# Fitting a minibinder to a bacterial phosphoesterase

A phenylalanine stands in a loop just beyond one of this bacterial phosphoesterase's helices, offering a greasy ring to any partner that reaches it. The helix itself carries both glutamates and hydrophobic side chains. The design run started from a 63-residue minibinder modelled against this surface.

Target: MRIGVMSDTHGGLESWVEIINGVFFDVDLILHAGDIFYHGIRNPQPEGYDTLNLALSINNLKKPLVICKGNCDSEVDQVGVDIPIQSPYALCHFNGLNILLHHGHLLSDEEAVRLALHWNYGISISGHTHIAQLEQKENIVFLNPGSHSLPKGDGIPTVAIIETKGGKAMIDIIDYQQAKSLNHLVME

Starting binder: MRSFSDLTEKEKRELFDKIQPRIVKFQERRKKNDPELTEEKFQKLLKKMKKNFEESVSIIMAN

A model of the two together, with the target as the first chain:
């Protein structure tokens, strides 16, 4: 099973189209950690900014998509998007993986850890920072896919892939322009 | 930076024409690192991917 993980699209239609037809072409489902449509007052518009065509592309997506709500996402977005935008987080269960999907603006790090431990969630996926992160602490994997449209930190646009095989989960942060894993973790 | 809606139809088509080679290049690099992705499976993947890309672009261009 292959899971595409992305976040902080901020209306960036150009990179969205590249990802869903490229690195995510053969994933079984997509998880989006929020900030889908609007650039917000603190960010520039990403390349190919178009909220309407992004919503249409989401509605025409032939893969399951789970979206949690980010701080830049609006209540009116749900009028134009056929799938629920879930708040304050989404709880996901796929092939024995228990995933806490949240944006990171409503849950403190401590609250996210508490929820993950309480419900036995092995992976916490977040966004918000636009900085890719992959690490394991206290048997919980913390994954931030970064932003594919407005990357911060090293400026490399990224997504993540979670792949399950043989009772293991393999997690990669991907530079999709170079087709290169920037960080790799195996979760048993 | 210009938003996508400010582009002409020609400019939009040129944008998508630049994306398609990047998608193909990604899959070529992925093939090098995946011994289970045979040449036959890879060519079928590319054909399906290019078709899906053009369908996606057609929906966007129709609006």
């Amino acid at each position: 099973m292959r899971i595409g993980v992305m976040s902080d699209t901020h209306g960036g239609l150009e990179s969205w189209v590249e990802i869903i037809n490229g690195v995510f072409f053969d994933v079984d489902l997509i998880l989006h950690a929020g900030d889908i449509f609007y650039h917000g007052i603190r960010n520039p518009q990403p390349e190919g900014y178009d909220t309407l065509n992004l919503a249409l592309s989401i509605n025409n997506l032939k893969k399951p998509l789970v979206i949690c709500k980010g701080n830049c996402d609006s209540e009116v977005d749900q009028v134009g998007v056929d799938i629920p935008i879930q708040s304050p987080y989404a709880l996901c269960h796929f092939n024995g993986l228990n995933i806490l999907l949240h944006h990171g603006h409503l849950l403190s790090d401590e609250e996210a850890v508490r929820l993950a431990l309480h419900w036995n969630y092995g992976i916490s996926i977040s966004g918000h920072t636009h900085i890719a992160q992959l690490e394991q602490k206290e048997n919980i994997v913390f994954l931030n896919p970064g932003s594919h449209s407005l990357p911060k930190g090293d400026g490399i646009p990224t997504v993540a892939i979670i792949e399950t095989k043989g009772g293991k989960a393999m997690i990669d942060i991907i530079d999709y322009q170079q087709a290169k894993s920037l960080n790799h973790l195996v979760m048993e | 930076m210009r938003s996508f809606s400010d582009l002409t139809e020609k400019e939009k088509r040129e944008l998508f024409d630049k994306i398609q080679p990047r998608i193909v290049k990604f899959q070529e690099r992925r093939k090098k690192n995946d011994p289970e992705l045979t040449e036959e499976k890879f060519q079928k993947l590319l054909k399906k991917m290019k078709k899906n890309f053009e369908e996606s672009v057609s929906i966007i261009m129709a609006n």

All structures and outcomes here were computed, and none was measured at the bench.

At the start, the binder's first helix ran past target Glu14, Val17 and Glu18 toward Val23 and Asp26. Its second helix gathered around that phenylalanine, Phe25, and continued toward Leu13 and Asn60. Its N-terminal loop lay along the target loop from Pro46 to Asp50. Each step mutated the binder and was compared with the best design so far.

## Step 1: Leu45Tyr/Phe53Ile

Leu45Tyr/Phe53Ile made predicted binding far weaker. In the second helix, Leu45 had rested against target Phe25, and Phe53 against Val17 and Asn21. The variant could not be placed reliably, so its contacts are unknown. Tyrosine may have crowded one patch, or isoleucine underfilled the other. The starting design stayed.

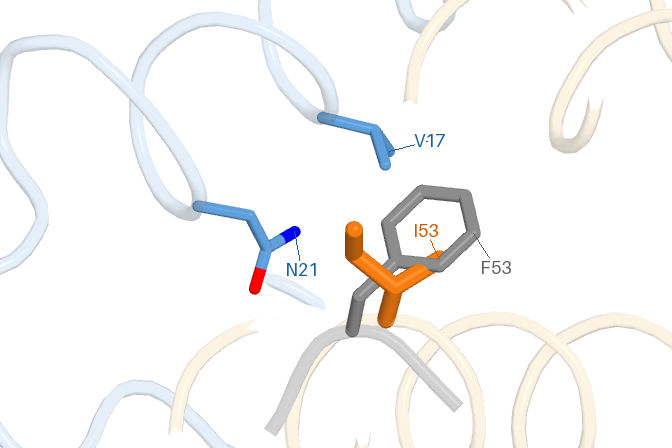
Phe53Ile near target Val17 and Asn21, with the old side chain gray, the new one orange and target residues blue. The close-ups each come from a single predicted structure, whose polar contacts are dashed; some don't hold up in repeat predictions, and the text doesn't count them.

## Step 2: Arg22Asn/Ile23Gln

With Arg22Asn/Ile23Gln, predicted affinity decreased sharply, and the pair was dropped. On the first helix, Arg22 had formed salt bridges with target Glu14 and Glu18, while Ile23 lay over Glu18, Asn21 and Gly22. No dependable binding mode emerged. Neutral amides would supply neither the positive charge nor the same nonpolar cover, and either loss could have mattered.

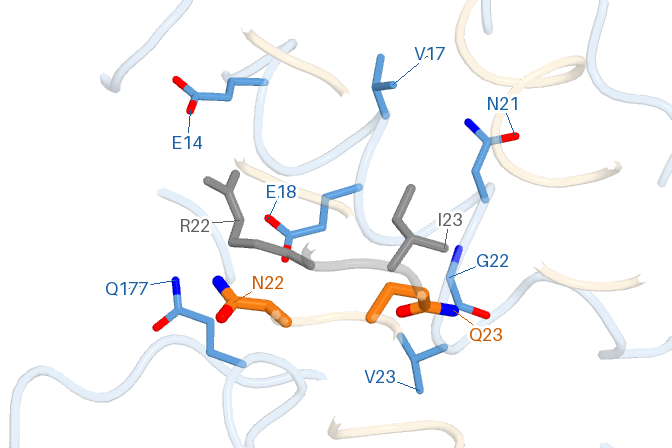
Arg22Asn/Ile23Gln laid onto the earlier design's pose, near target Glu14, Glu18, Asn21 and Gly22.

## Step 3: Met1Leu/Asn63Leu

Met1Leu/Asn63Leu, at the two ends of the chain, was computed to be very unfavorable and was not kept. Met1 had lain against target Pro46 and Glu47, whereas leucine only grazed Gln45 and Glu47. Leu63 kept the contact with target Leu56 and added Asn53. Elsewhere, binder Ile19 left Glu14, Phe53 left Val17, and Asn52 lost its hydrogen bond to Asn21, suggesting a looser fit well beyond the termini.

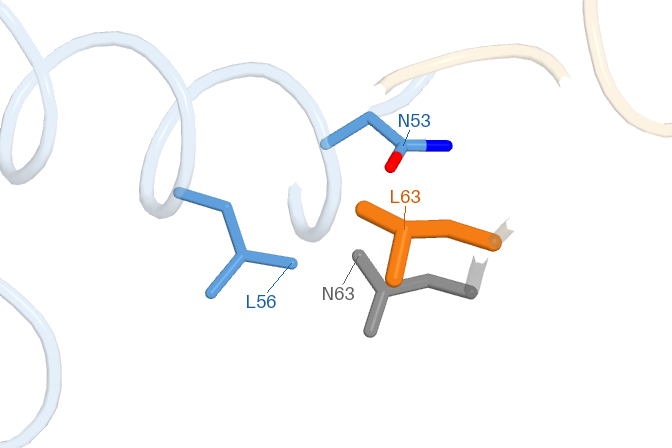
Asn63Leu beside target Asn53 and Leu56.

## Step 4: Phe26Tyr/Phe53Met

Phe26Tyr/Phe53Met was predicted to weaken binding greatly and was set aside. Phe26, in the first helix, had nestled among target Gly22, Val23, Tyr176 and Ala179; tyrosine held only Val23 and Ala179. Met53 still met target Asn21 but no longer Val17. The added hydroxyl may have suited its largely nonpolar niche poorly, and methionine lacks a ring's broad face, but the two effects cannot be separated.

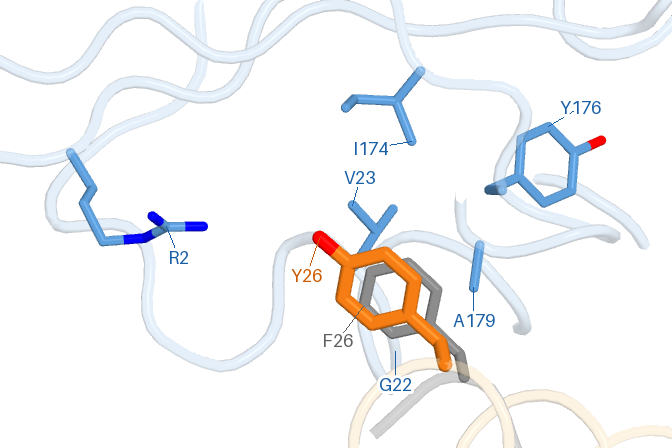
Phe26Tyr among target Gly22, Val23, Tyr176 and Ala179.

## Step 5: Arg30Asn

Arg30Asn alone caused a large drop in predicted affinity, so arginine stayed. This first-helix residue had made a salt bridge with target Asp26, while sitting close to the like charge of target Arg2. Asparagine left the binder's placement uncertain. Short and neutral, it cannot replace the bridge, which was probably worth more than any repulsion cost.

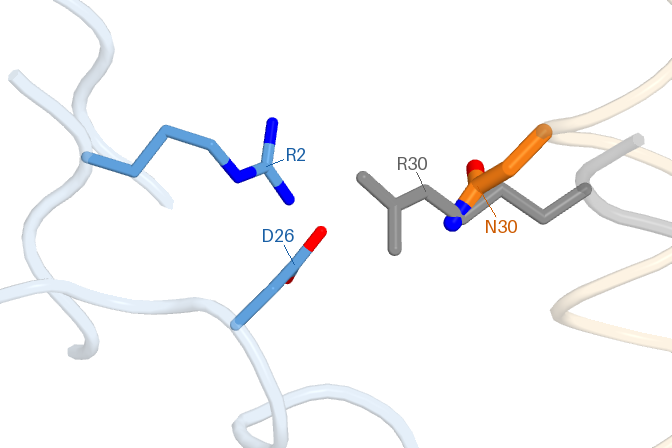
Arg30Asn near target Arg2 and Asp26.

## Step 6: Ile19Arg

Ile19Arg left predicted binding essentially unchanged. Isoleucine had leaned on target Glu14 and Glu18; arginine kept those contacts, reached Ser15 and formed salt bridges with both glutamates. However, binder Arg22 lost its bridge to Glu14, and Ile23 came away from Asn21 and Gly22. The gains and losses seem to have cancelled, and isoleucine was retained.

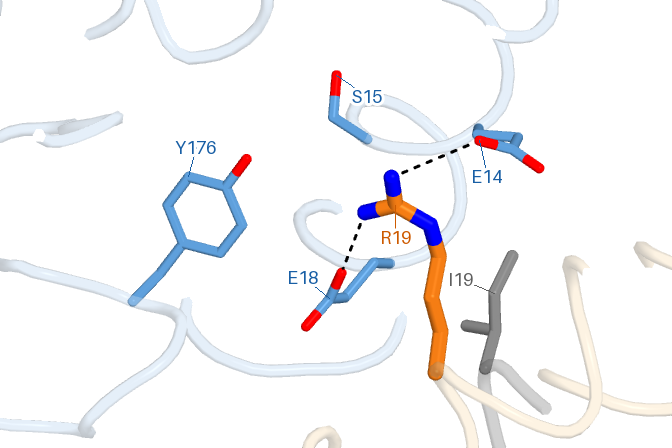
Ile19Arg facing target Glu14, Ser15 and Glu18.

## Step 7: Arg30Phe

Predicted binding was much weaker with Arg30Phe, which was discarded. As with asparagine, the model found no arrangement it could trust. A bulky ring served no better than a small amide, strengthening the inference that target Asp26 needs a positively charged partner.

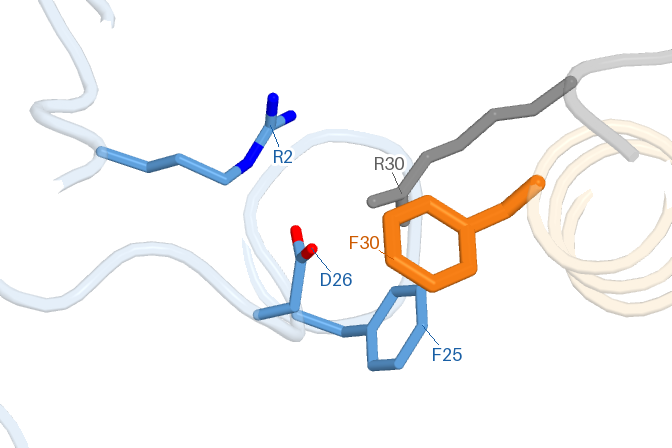
Arg30Phe near target Arg2, Phe25 and Asp26.

## Step 8: Ile23Gln/Met49Phe

Ile23Gln/Met49Phe lowered predicted affinity steeply and went no further. Gln23 gave up isoleucine's contact with target Asn21 but hydrogen-bonded to Glu18 and to the backbone of Val23 and Tyr176. In the second helix, Phe49 touched target Phe25, as methionine had, and also Gly22. Meanwhile binder Ile19 left Glu14, Arg22 lost its bridge there, and Phe26 left Tyr176. The new bonds may not have repaid the cost of stripping water from an amide, or the ring may have displaced its neighbors.

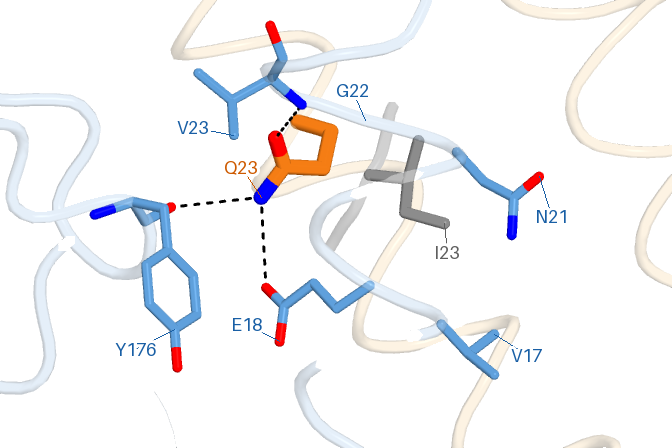
Ile23Gln among target Glu18, Asn21, Gly22, Val23 and Tyr176.

## Step 9: Gln27Met

Gln27Met was predicted to strengthen binding, and the variant became the best design so far. Glutamine, in the first helix, had hydrogen-bonded to the backbone of target Gly22, yet methionine made no lasting contact with the target. Farther off, binder Ile59 gained target Leu56 and Asn63 gained a hydrogen bond to Asn53, while binder Asn52 lost its bond to Asn21. The local contacts do not explain the gain; the binder may have settled a little differently.

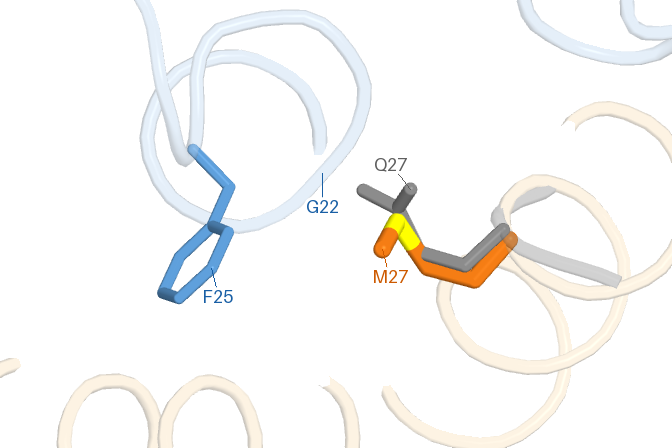
Gln27Met near target Gly22 and Phe25.

## Step 10: Met49Phe/Ile60Val

Added to the Met27 design, Met49Phe/Ile60Val was computed to be strongly unfavorable and was abandoned. Met49 had lain on target Phe25, and Ile60, late in the second helix, on Leu13 and Asn53. The variant's position on the target was too uncertain to read. Valine offers less nonpolar surface, and Phe49 had now featured in two poor variants, though never alone.

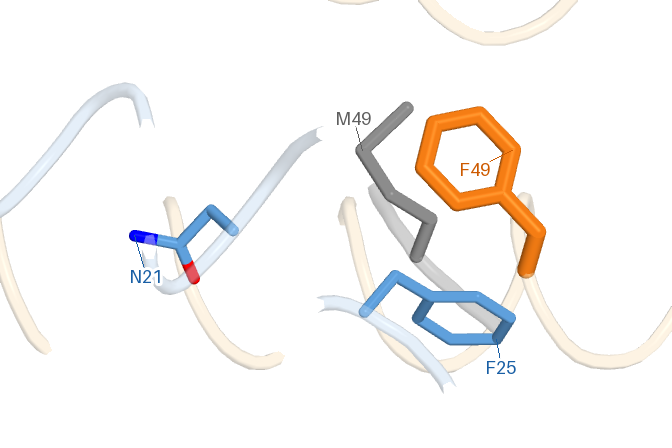
Met49Phe near target Asn21 and Phe25.

## Step 11: Arg2Tyr/Asn52Gln

Predicted affinity increased with Arg2Tyr/Asn52Gln, and both mutations were carried forward alongside Met27. The binder's Arg2 had found no stable partner, but tyrosine lay against target Glu47 and Gly48 and hydrogen-bonded to Glu14. In the second helix, Gln52 kept asparagine's contact with target Phe25 and added hydrogen bonds to Asn21 and the backbone of Ile20. A ring with a polar tip and an amide with longer reach both look well matched, though their shares of the gain are unknown.

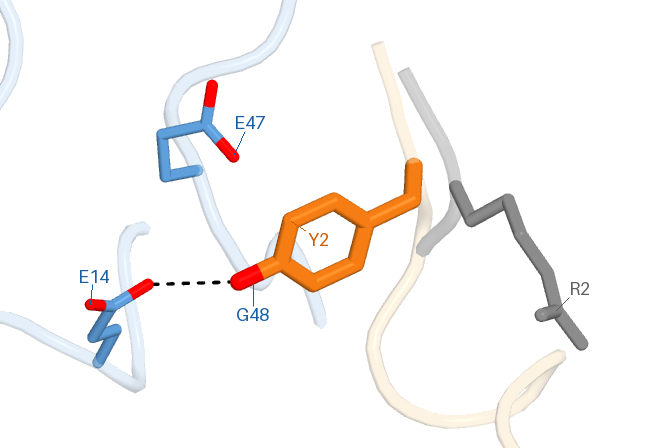
Arg2Tyr beside target Glu14, Glu47 and Gly48.

## Step 12: Arg30Phe/Met49Tyr

Arg30Phe/Met49Tyr gave far weaker predicted binding, leaving the step 11 design in place. Phe30 lost the salt bridge to target Asp26 and found nothing lasting in exchange. Tyr49 kept Phe25 and added Asn21, but binder Gln52 lost its bond to the Ile20 backbone and Phe26 left Gly22. Since Arg30Phe had already done badly alone, the tyrosine's own effect is unclear.

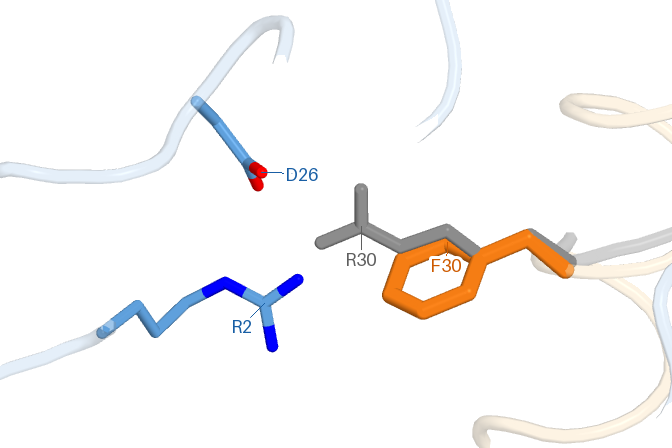
Arg30Phe near target Arg2 and Asp26.

## Step 13: Met1Ile/Phe4Leu

Met1Ile/Phe4Leu cut predicted affinity heavily and was rejected. Met1 had by now only brushed target Glu47, and isoleucine held no contact. Phe4 had sat against target Leu13, Gly48 and Asp50, with a main-chain hydrogen bond to Tyr49; leucine merely skimmed Leu52 and Leu56. Binder Tyr2 lost its hold on Glu14, Glu47 and Gly48, and new salt bridges from binder Lys18 to Glu14 and Glu47 did not compensate. Phe4's ring probably anchored this loop, although it was not tested alone.

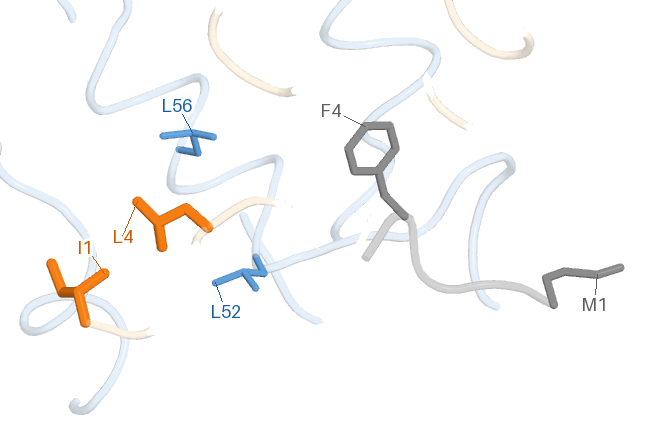
Met1Ile/Phe4Leu near target Leu52 and Leu56, with the old binder laid onto the new pose.

## Step 14: Phe26Asp

Phe26Asp was computed to be highly unfavorable, and phenylalanine remained. The ring's contacts with target Gly22, Val23, Tyr176 and Ala179 vanished, the binder took up a different pose, and aspartate formed a salt bridge with target Arg2. A small charged group presumably could neither fill the niche nor tolerate burial in it.

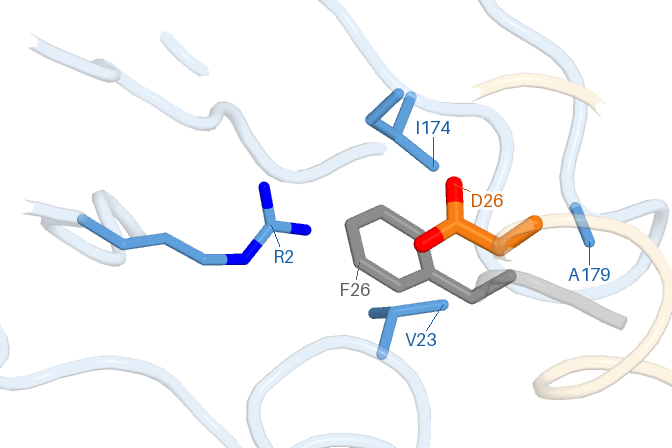
Phe26Asp near target Arg2, Val23, Ile174 and Ala179, with the old binder laid onto the new pose.

## Step 15: Ser3Asn

Ser3Asn made no appreciable difference to predicted affinity and was not adopted. Serine, in the N-terminal loop, had hydrogen-bonded to the backbone of target Tyr49, whereas asparagine made only glancing contact with Gln45 and Tyr49. That bond apparently contributed little.

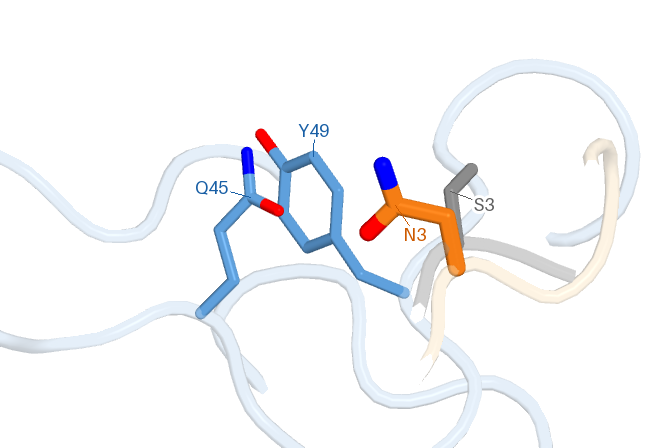
Ser3Asn beside target Gln45 and Tyr49.

## Step 16: Met1Gly/Ser5Arg

With Met1Gly/Ser5Arg, predicted binding was stronger, and both mutations were kept. Gly1 replaced methionine's faint contact with target Glu47 by a main-chain hydrogen bond to Gln45. Ser5 had scarcely reached Tyr49 and Asp50, but arginine lay along target Asp50 and Leu52. Binder Ser3's bond to Tyr49 was lost. Glycine's flexibility may have let the backbone approach, and arginine's long side chain added contact, but neither can be credited alone.

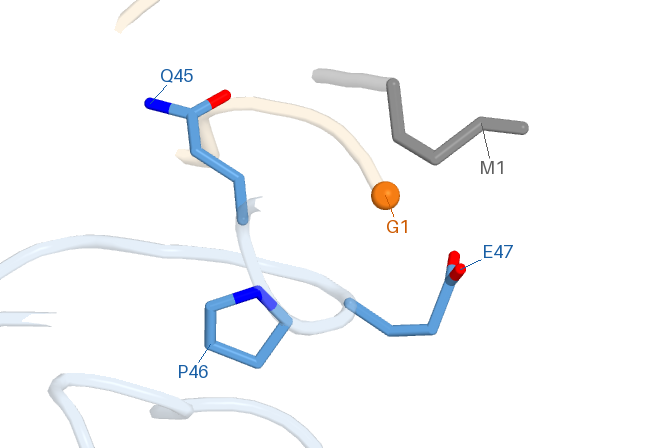
Met1Gly near target Gln45, Pro46 and Glu47.

## The final design

The best design overall carried Met1Gly/Arg2Tyr/Ser5Arg/Gln27Met/Asn52Gln. Its predicted binding was far stronger than the starting design's, and its interface was modelled with confidence.

Final binder: GYSFRDLTEKEKRELFDKIQPRIVKFMERRKKNDPELTEEKFQKLLKKMKKQFEESVSIIMAN

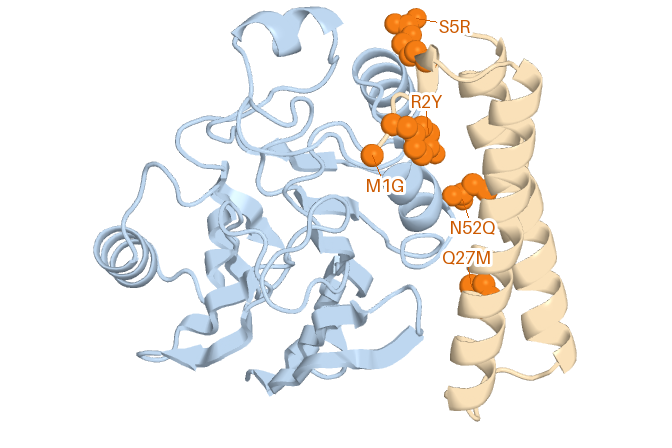
The final complex, with the target pale blue, the binder pale orange and side chains that differ from the start as orange spheres.

## What this target wants

On the first helix, the predictions favored phenylalanine at binder position 26, in the niche by target Val23, Tyr176 and Ala179, and arginine at 30, opposite Asp26. Methionine was preferred to glutamine at 27. Arg22 facing the target's glutamates and Ile23 over Gly22 also look worth keeping, though they were only changed in pairs.

The evidence elsewhere also came largely from paired mutations. On the second helix, it favored Met49 against target Phe25, Gln52 reaching Ile20 and Asn21, and Phe53 and Ile60 covering Val17 and Leu13. In the N-terminal loop, it favored rings at 2 and 4, flanked by Gly1 and Arg5, with the main chain bonded to the target's loop.

The predictions argued most directly against a charge at binder position 26 or a neutral residue at 30, and more tentatively against rings at 49, glutamine at 23, or smaller side chains at 4 and 53. Extra salt bridges and hydrogen bonds brought no predicted gain when the surrounding packing loosened.